Side-chain replacements in a minibinder against cardiac-type myosin-binding protein C

The target was myosin-binding protein C, cardiac-type-like, from Laurasiatheria, possibly a single domain of it.

Target sequence: MGKPRAPTTSIGPSVSAFSKKPRSAEVAAGSPAVFEAETERAGVKVRWQRGGNDISAGDKFGLAAEGTRHTLTVRDVSPADQGSYAVIAGSSKVKFDLKVIEAGKALVSLP

Starting binder sequence: GYRKYYNYARRGDGVNLEYYRPSPTRAYFEFYKRGSRRVFLWLYFDYKRGRAGAWRRIGENRFRRLSERERRALARFAFRILRRAQ

Predicted structure:
């Protein structure tokens, strides 16, 4: 057993700012895709990224924050939306992926 | 774009409706339970391409596309709420 660490201003490895991390998802084209994160504290600002670039709210992307919960919505998903994403709070960064399948790819059924 | 928020309560649980027009040819409705910003229904219209659709959330990131009959019924409900809020 290692030496006990005294309570100090010194801290060990970084602790994640996220109490819930978004998970990678696979959705059909045309569907929304929703990614949710929770931070340990309310009032924490987050940044969402696509391919390393910050995402701004707009027609394609919805950004919401409510207490500790933070949400990225990708509207009307298309193949162009497929790829790598991330959410960042302070020094914490969580990566996740969006995979897009063709709308009717799972639609193989009788009339 | 243009955004409007509508809060309403009926007997039982209330539902909030967010309506917005990202362009003159596209309209979106997002439905969420009162007291929560967690959207459970999406309804969209793309008038330029003649497309419309709706999705119900059935899991964390799983959605069931509404049938055309269901979508039309949801649309009638949504637009009734908009008219009342004028």
């Amino acid at each position: 057993m290692g030496k006990p660490r005294a309570p100090t201003t010194s801290i060990g490895p970084s602790v994640s700012a996220f109490s819930k991390k978004p998970r990678s998802a696979e959705v059909a084209a045309g569907s929304p895709a929703v990614f949710e994160a929770e931070t340990e504290r309310a009032g924490v600002k987050v940044r969402w990224q696509r391919g390393g670039n910050d995402i701004s709210a707009g027609d394609k992307f919805g950004l919401a924050a409510e207490g500790t919960r933070h949400t990225l919505t990708v509207r009307d998903v298309s193949p162009a939306d497929q790829g790598s994403y991330a959410v960042i709070a302070g020094s914490s960064k969580v990566k996740f992926d969006l995979k897009v399948i063709e709308a009717g790819k799972a639609l193989v059924s009788l009339p | 774009g243009y955004r409007k928020y509508y809060n309403y309560a009926r007997r039982g649980d209330g539902v909030n409706l967010e309506y917005y027009r990202p362009s003159p040819t596209r309209a979106y409705f997002e439905f969420y339970k009162r007291g929560s910003r967690r959207v459970f229904l999406w309804l969209y219209f793309d008038y330029k391409r003649g497309r419309a659709g709706a999705w119900r959330r059935i899991g964390e990131n799983r959605f069931r596309r509404l049938s055309e009959r269901e979508r039309r019924a949801l649309a009638r409900f949504a637009f009734r709420i908009l008219r009342r809020a004028q």

Every structure and effect described here was computed, and none was confirmed by experiment.

1. The first variant made two replacements in the binder, P to V at position 22 and F to Q at position 63. P22, in a loop, had rested against target D59, while F63, on strand 5, had covered target P32 and V34. Predicted binding was reduced, so the starting design remained the incumbent, the best design so far. The variant could not be placed reliably on the target. A polar amide probably suited those two nonpolar residues poorly, but either replacement could have been responsible.

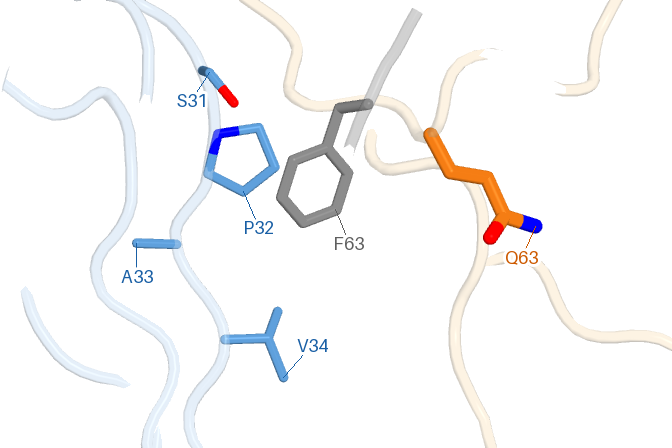
F to Q at position 63, overlaid on the incumbent's pose, with the old side chain gray, the new one orange, and target S31, P32, A33 and V34 blue. The close-ups each come from a single predicted structure, whose polar contacts are dashed; the text follows the consensus of the predictions, so the two can differ.

2. Next came R to K at position 26 together with R to M at position 37. On strand 2, R26 had formed a salt bridge with target D59, and the loop residue R37 had lain against target E66. The pair reduced predicted binding and was dropped. No dependable binding arrangement emerged. Lysine keeps the charge with a shorter reach, and methionine removes it, so either may have weakened the attraction to these acidic residues.

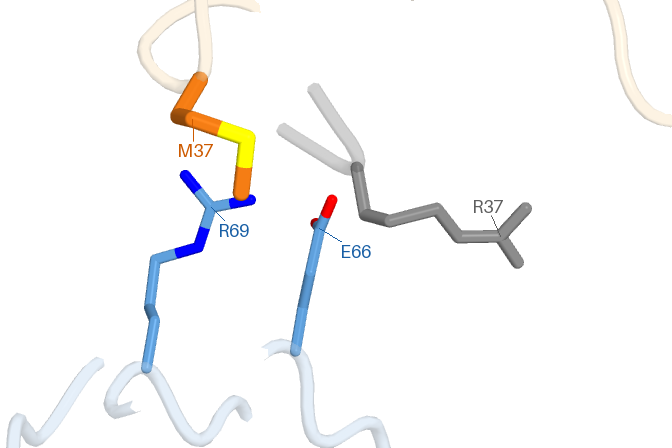
R to M at position 37, overlaid on the incumbent's pose, with target E66 and R69.

3. This variant changed E to N at position 60. The loop glutamate had paired with target K20 while sitting near the like charge of target E36. Predicted binding was reduced, and the binder's placement became uncertain. Losing the salt bridge may have cost more than was gained by easing the repulsion.

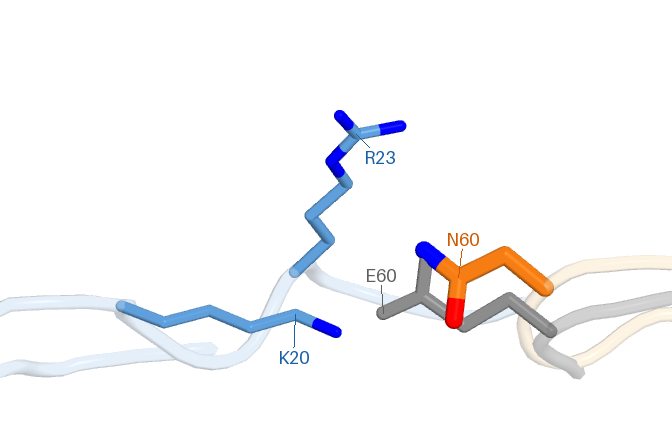
E to N at position 60, with target K20 and R23.

4. The replacement Y to S at position 28 altered a strand 2 residue that had only grazed target R75 and D76. It reduced predicted binding and left no trustworthy model of the complex. Such light contacts did not explain the result, although the ring may have supported its neighbours on the binder's sheet.

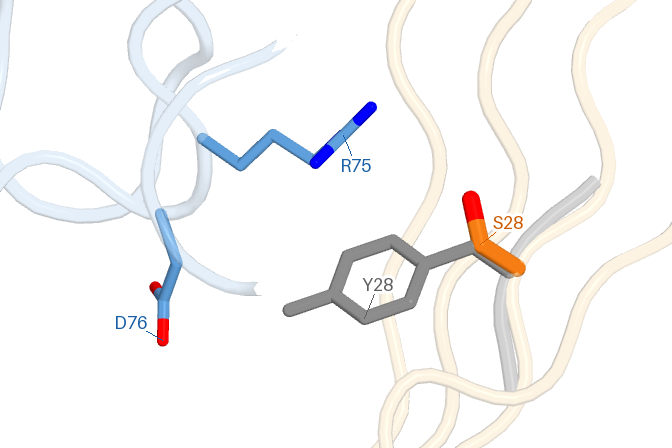
Y to S at position 28, overlaid on the incumbent's pose, with target R75 and D76.

5. Here G to D at position 35 was combined with W to Y at position 55. The loop glycine had just brushed target E66, and W55, on strand 4, had lain across target G30, S31 and P32. Predicted binding was reduced, with no clear docking position. Aspartate might have repelled target E66, or tyrosine might have covered too little surface; this variant could not separate the two.

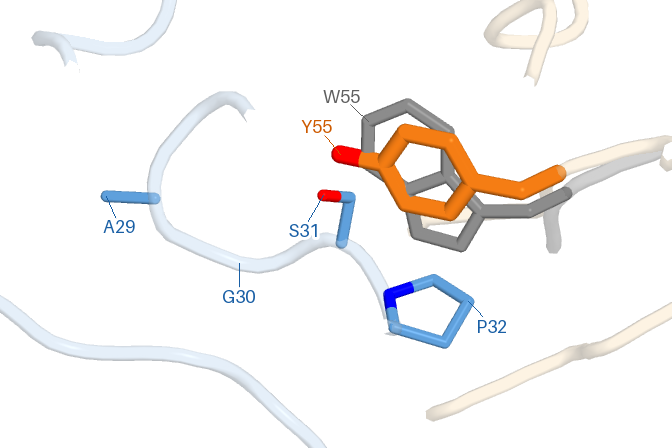
W to Y at position 55, with target A29, G30, S31 and P32.

6. A single replacement, F to H at position 63, exchanged the ring that had covered target P32 and V34. The result was reduced predicted binding, and the new contacts could not be read with confidence. Histidine is aromatic but much more polar, which suggested that a ring alone did not satisfy this nonpolar patch.

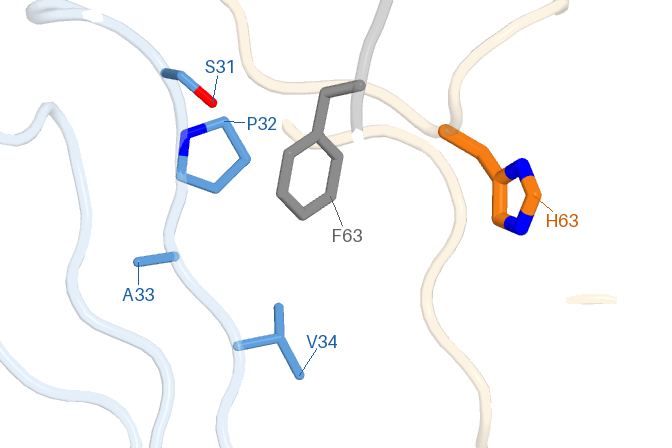
F to H at position 63, overlaid on the incumbent's pose, with target S31, P32, A33 and V34.

7. With Y to T at position 28, the tyrosine at the edge of target R75 and D76 gave way to a small, branched residue. Predicted binding was reduced, and the binder had no settled position. Threonine generally suits strands, so this result and the serine one hinted that the size or aromatic character of tyrosine mattered.

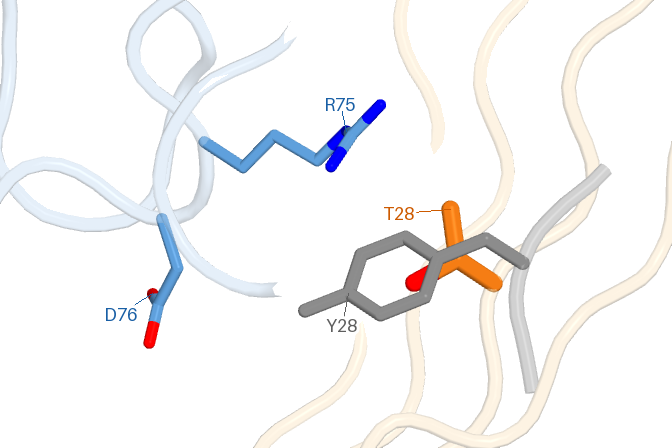
Y to T at position 28, with target R75 and D76.

8. The loop arginine beside target E66 was changed on its own, R to Q at position 37. This reduced predicted binding, leaving the starting design as the incumbent. The modelled complex was unreliable. Glutamine, like the earlier methionine, is neutral, so a positive charge near that glutamate was plausibly useful.

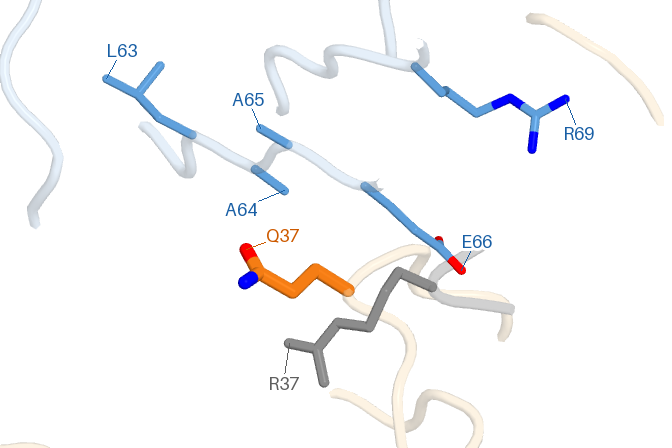
R to Q at position 37, with target L63, A64, A65, E66 and R69.

9. On strand 4, R to N at position 51 replaced an arginine that had formed a salt bridge with target D76. Predicted binding was improved, and the variant became the incumbent. N51 made no consistent contact with the target. Elsewhere, binder S36 gained a hydrogen bond to target E66, and binder Y44 settled against target P32 and R75. Binder R37 stopped packing against target E66, while binder N61 lost its contact with target A25 and its hydrogen bond to the backbone of target V34. The benefit therefore seemed indirect, perhaps arising from a shift in how the binder sat.

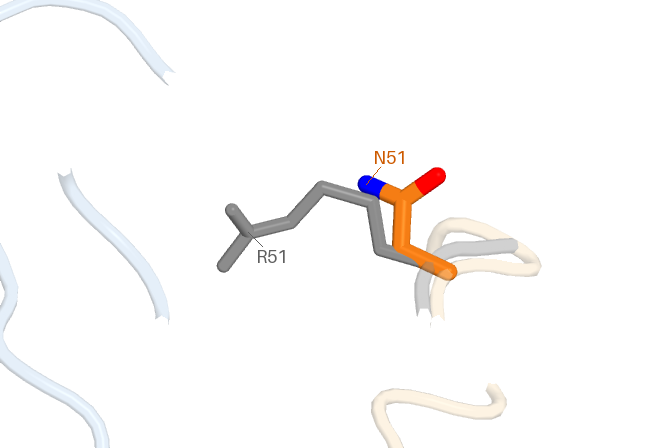
R to N at position 51, with the old binder overlaid on the new pose and no target residue near enough to draw.

10. With N51 carried forward, the next replacement was R to Y at position 38. This loop arginine had formed a salt bridge with target E36 and leaned against target R69 despite their like charges. Predicted binding was greatly reduced, and no convincing complex was obtained. Tyrosine cannot supply the charge pair with target E36, which probably had outweighed the nearby repulsion.

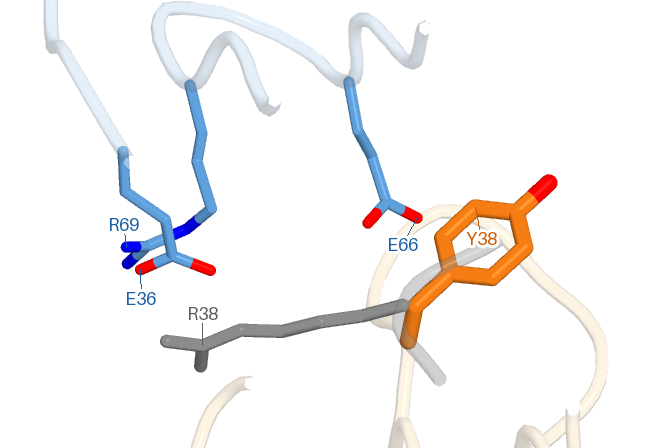
R to Y at position 38, overlaid on the incumbent's pose, with target E36, E66 and R69.

11. The variant with Y to H at position 44 changed a strand 3 ring that had contacted target P32, R75 and D76. Its predicted binding was reduced, so tyrosine stayed. H44 only skimmed target G30 and D76. Binder Y20 moved its hydrogen bonding and packing from target R75 to D59, and binder S36 lost its hydrogen bond to target E66. The smaller, more polar ring apparently could not span the same surface.

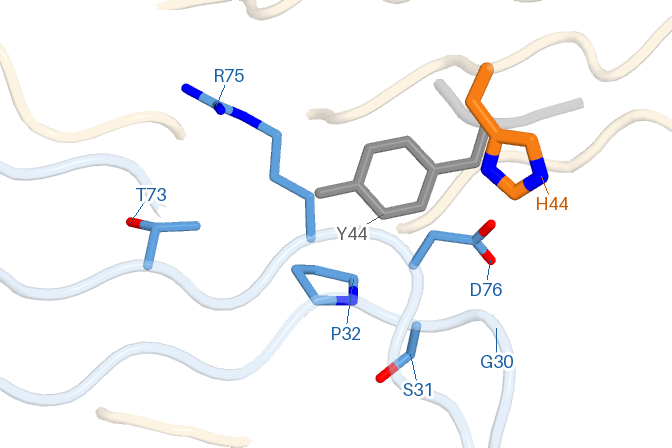
Y to H at position 44, with target G30, S31, P32, T73, R75 and D76.

12. Strand 5 then received F to V at position 63, where the incumbent's phenylalanine had rested on target V34. Predicted binding was greatly improved, making this the new incumbent. V63 sat against target P32, although the salt bridge from binder R57 to target E36 was lost. Unlike glutamine and histidine, valine is nonpolar, and it is also compact and well suited to a strand. The position seemed to favor hydrophobic character without needing a large ring.

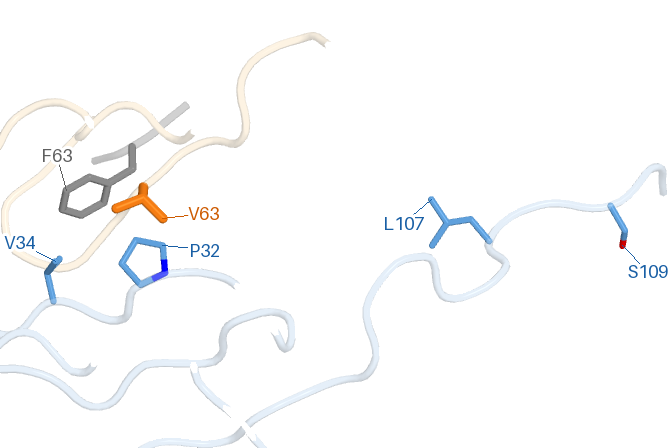
F to V at position 63, with target P32, V34, L107 and S109.

13. Building on N51 and V63, this variant combined W to F at position 42 with I to V at position 81. W42, on strand 3, had pressed against target P32 and V34, whereas I81, in the helix, had made no lasting target contact. Together they improved predicted binding, and both entered the incumbent. F42 kept the same partners, and V81 still had none. Binder R57 regained its salt bridge with target E36 and packed against V34. Binder R3 lost its hydrogen bond to the backbone of target G58 and its salt bridge with target D59, but also escaped the like charge of target R75. A smaller ring may have allowed a closer fit, though neither replacement was tested alone.

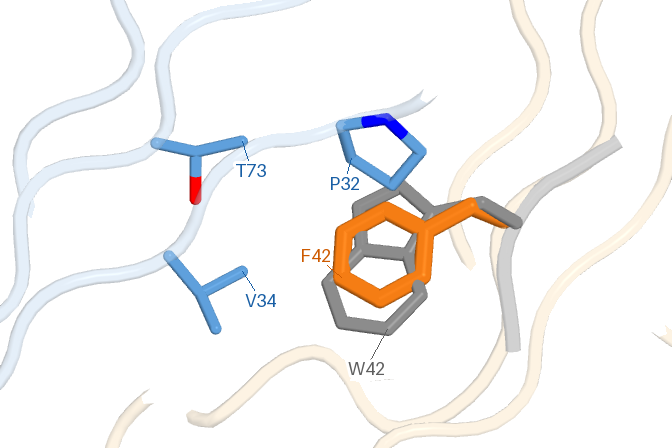
W to F at position 42, with target P32, V34 and T73.

14. The replacement R to W at position 62 affected a strand 5 residue in only marginal contact with target V34. Predicted binding was sharply reduced, and the incumbent stood. The variant had no reliable placement, which that faint contact did not explain. A bulky ring or the lost charge may have disturbed the strand carrying binder V63.

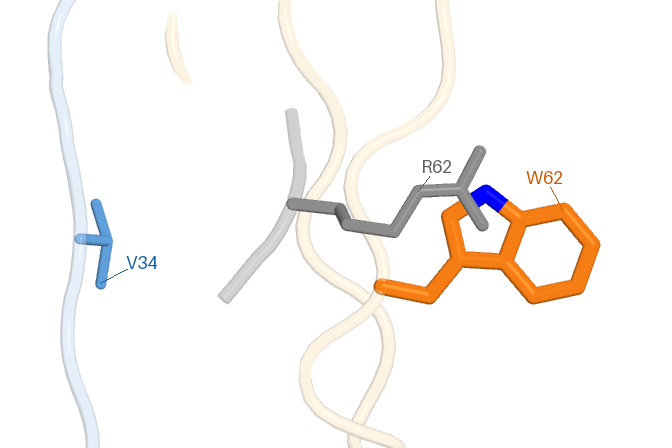
R to W at position 62, with target V34.

15. In the next variant, Y to A at position 44 replaced a ring that by then touched target S31, P32, R75 and D76. This greatly reduced predicted binding and left the binder's position unresolved, so Y44 was kept. Together with the histidine result, it suggested that a large side chain was needed to reach both stretches of the target.

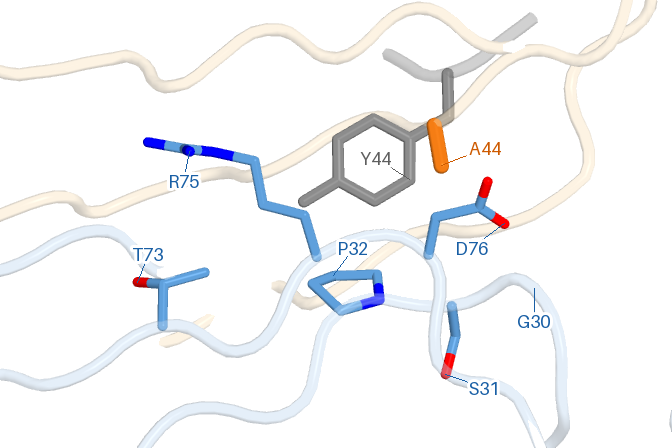
Y to A at position 44, overlaid on the incumbent's pose, with target G30, S31, P32, T73, R75 and D76.

16. The replacement W to Y at position 55 was now made alone, where tryptophan still lay across target G30, S31 and P32. Predicted binding was greatly reduced. Y55 stayed against target S31 and P32 and formed a hydrogen bond to the backbone of G30. That bond apparently did not make up for the broad surface of tryptophan's double ring.

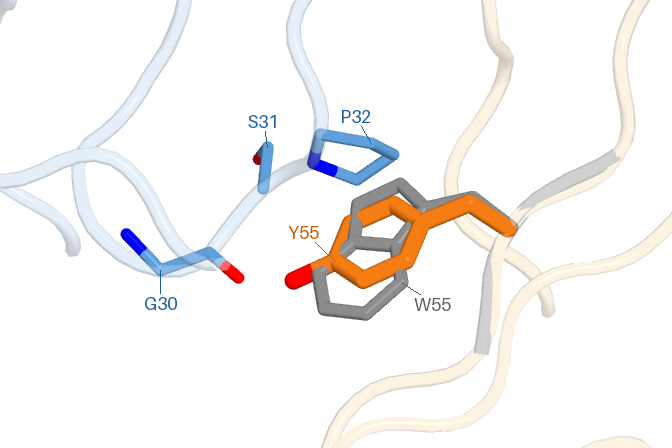
W to Y at position 55, with target G30, S31 and P32.

The best design overall was variant 13, which carried R to N at position 51, F to V at position 63, W to F at position 42 and I to V at position 81. Its predicted binding was greatly improved over the start, and its interface was modelled with confidence.

Final binder sequence: GYRKYYNYARRGDGVNLEYYRPSPTRAYFEFYKRGSRRVFLFLYFDYKRGNAGAWRRIGENRVRRLSERERRALARFAFRVLRRAQ

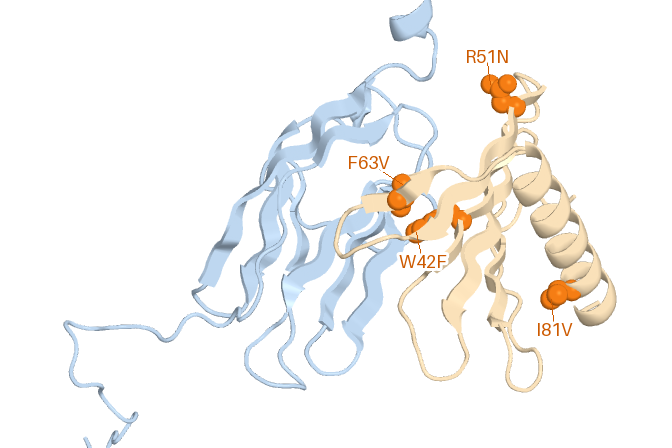
The whole final complex, with the target pale blue, the binder pale orange, and side chains that differ from the start as orange spheres.

Against this target, the predictions favored a nonpolar cluster around target P32 and V34, with side-chain size matched to each position. Broad rings were preferred at binder positions 44 (tyrosine) and 55 (tryptophan), and compact valine at 63. Phenylalanine fitted at 42, although its gain was shared with V81.

Around that cluster, the predictions favored complementary charges and hydrogen bonds. Binder R38 and R57 paired with target E36, binder E60 with target K20, and binder S36 and the backbone of R37 with target E66. Binder Y20, Y28 and E30 met target R75, while binder R26 and Y28 engaged target D76. At position 51, neutral asparagine was preferred even at the cost of a salt bridge. The predictions argued against polar residues at binder position 63, smaller side chains at 28, 44 or 55, removal of the charges at 37, 38 or 60, and tryptophan at 62.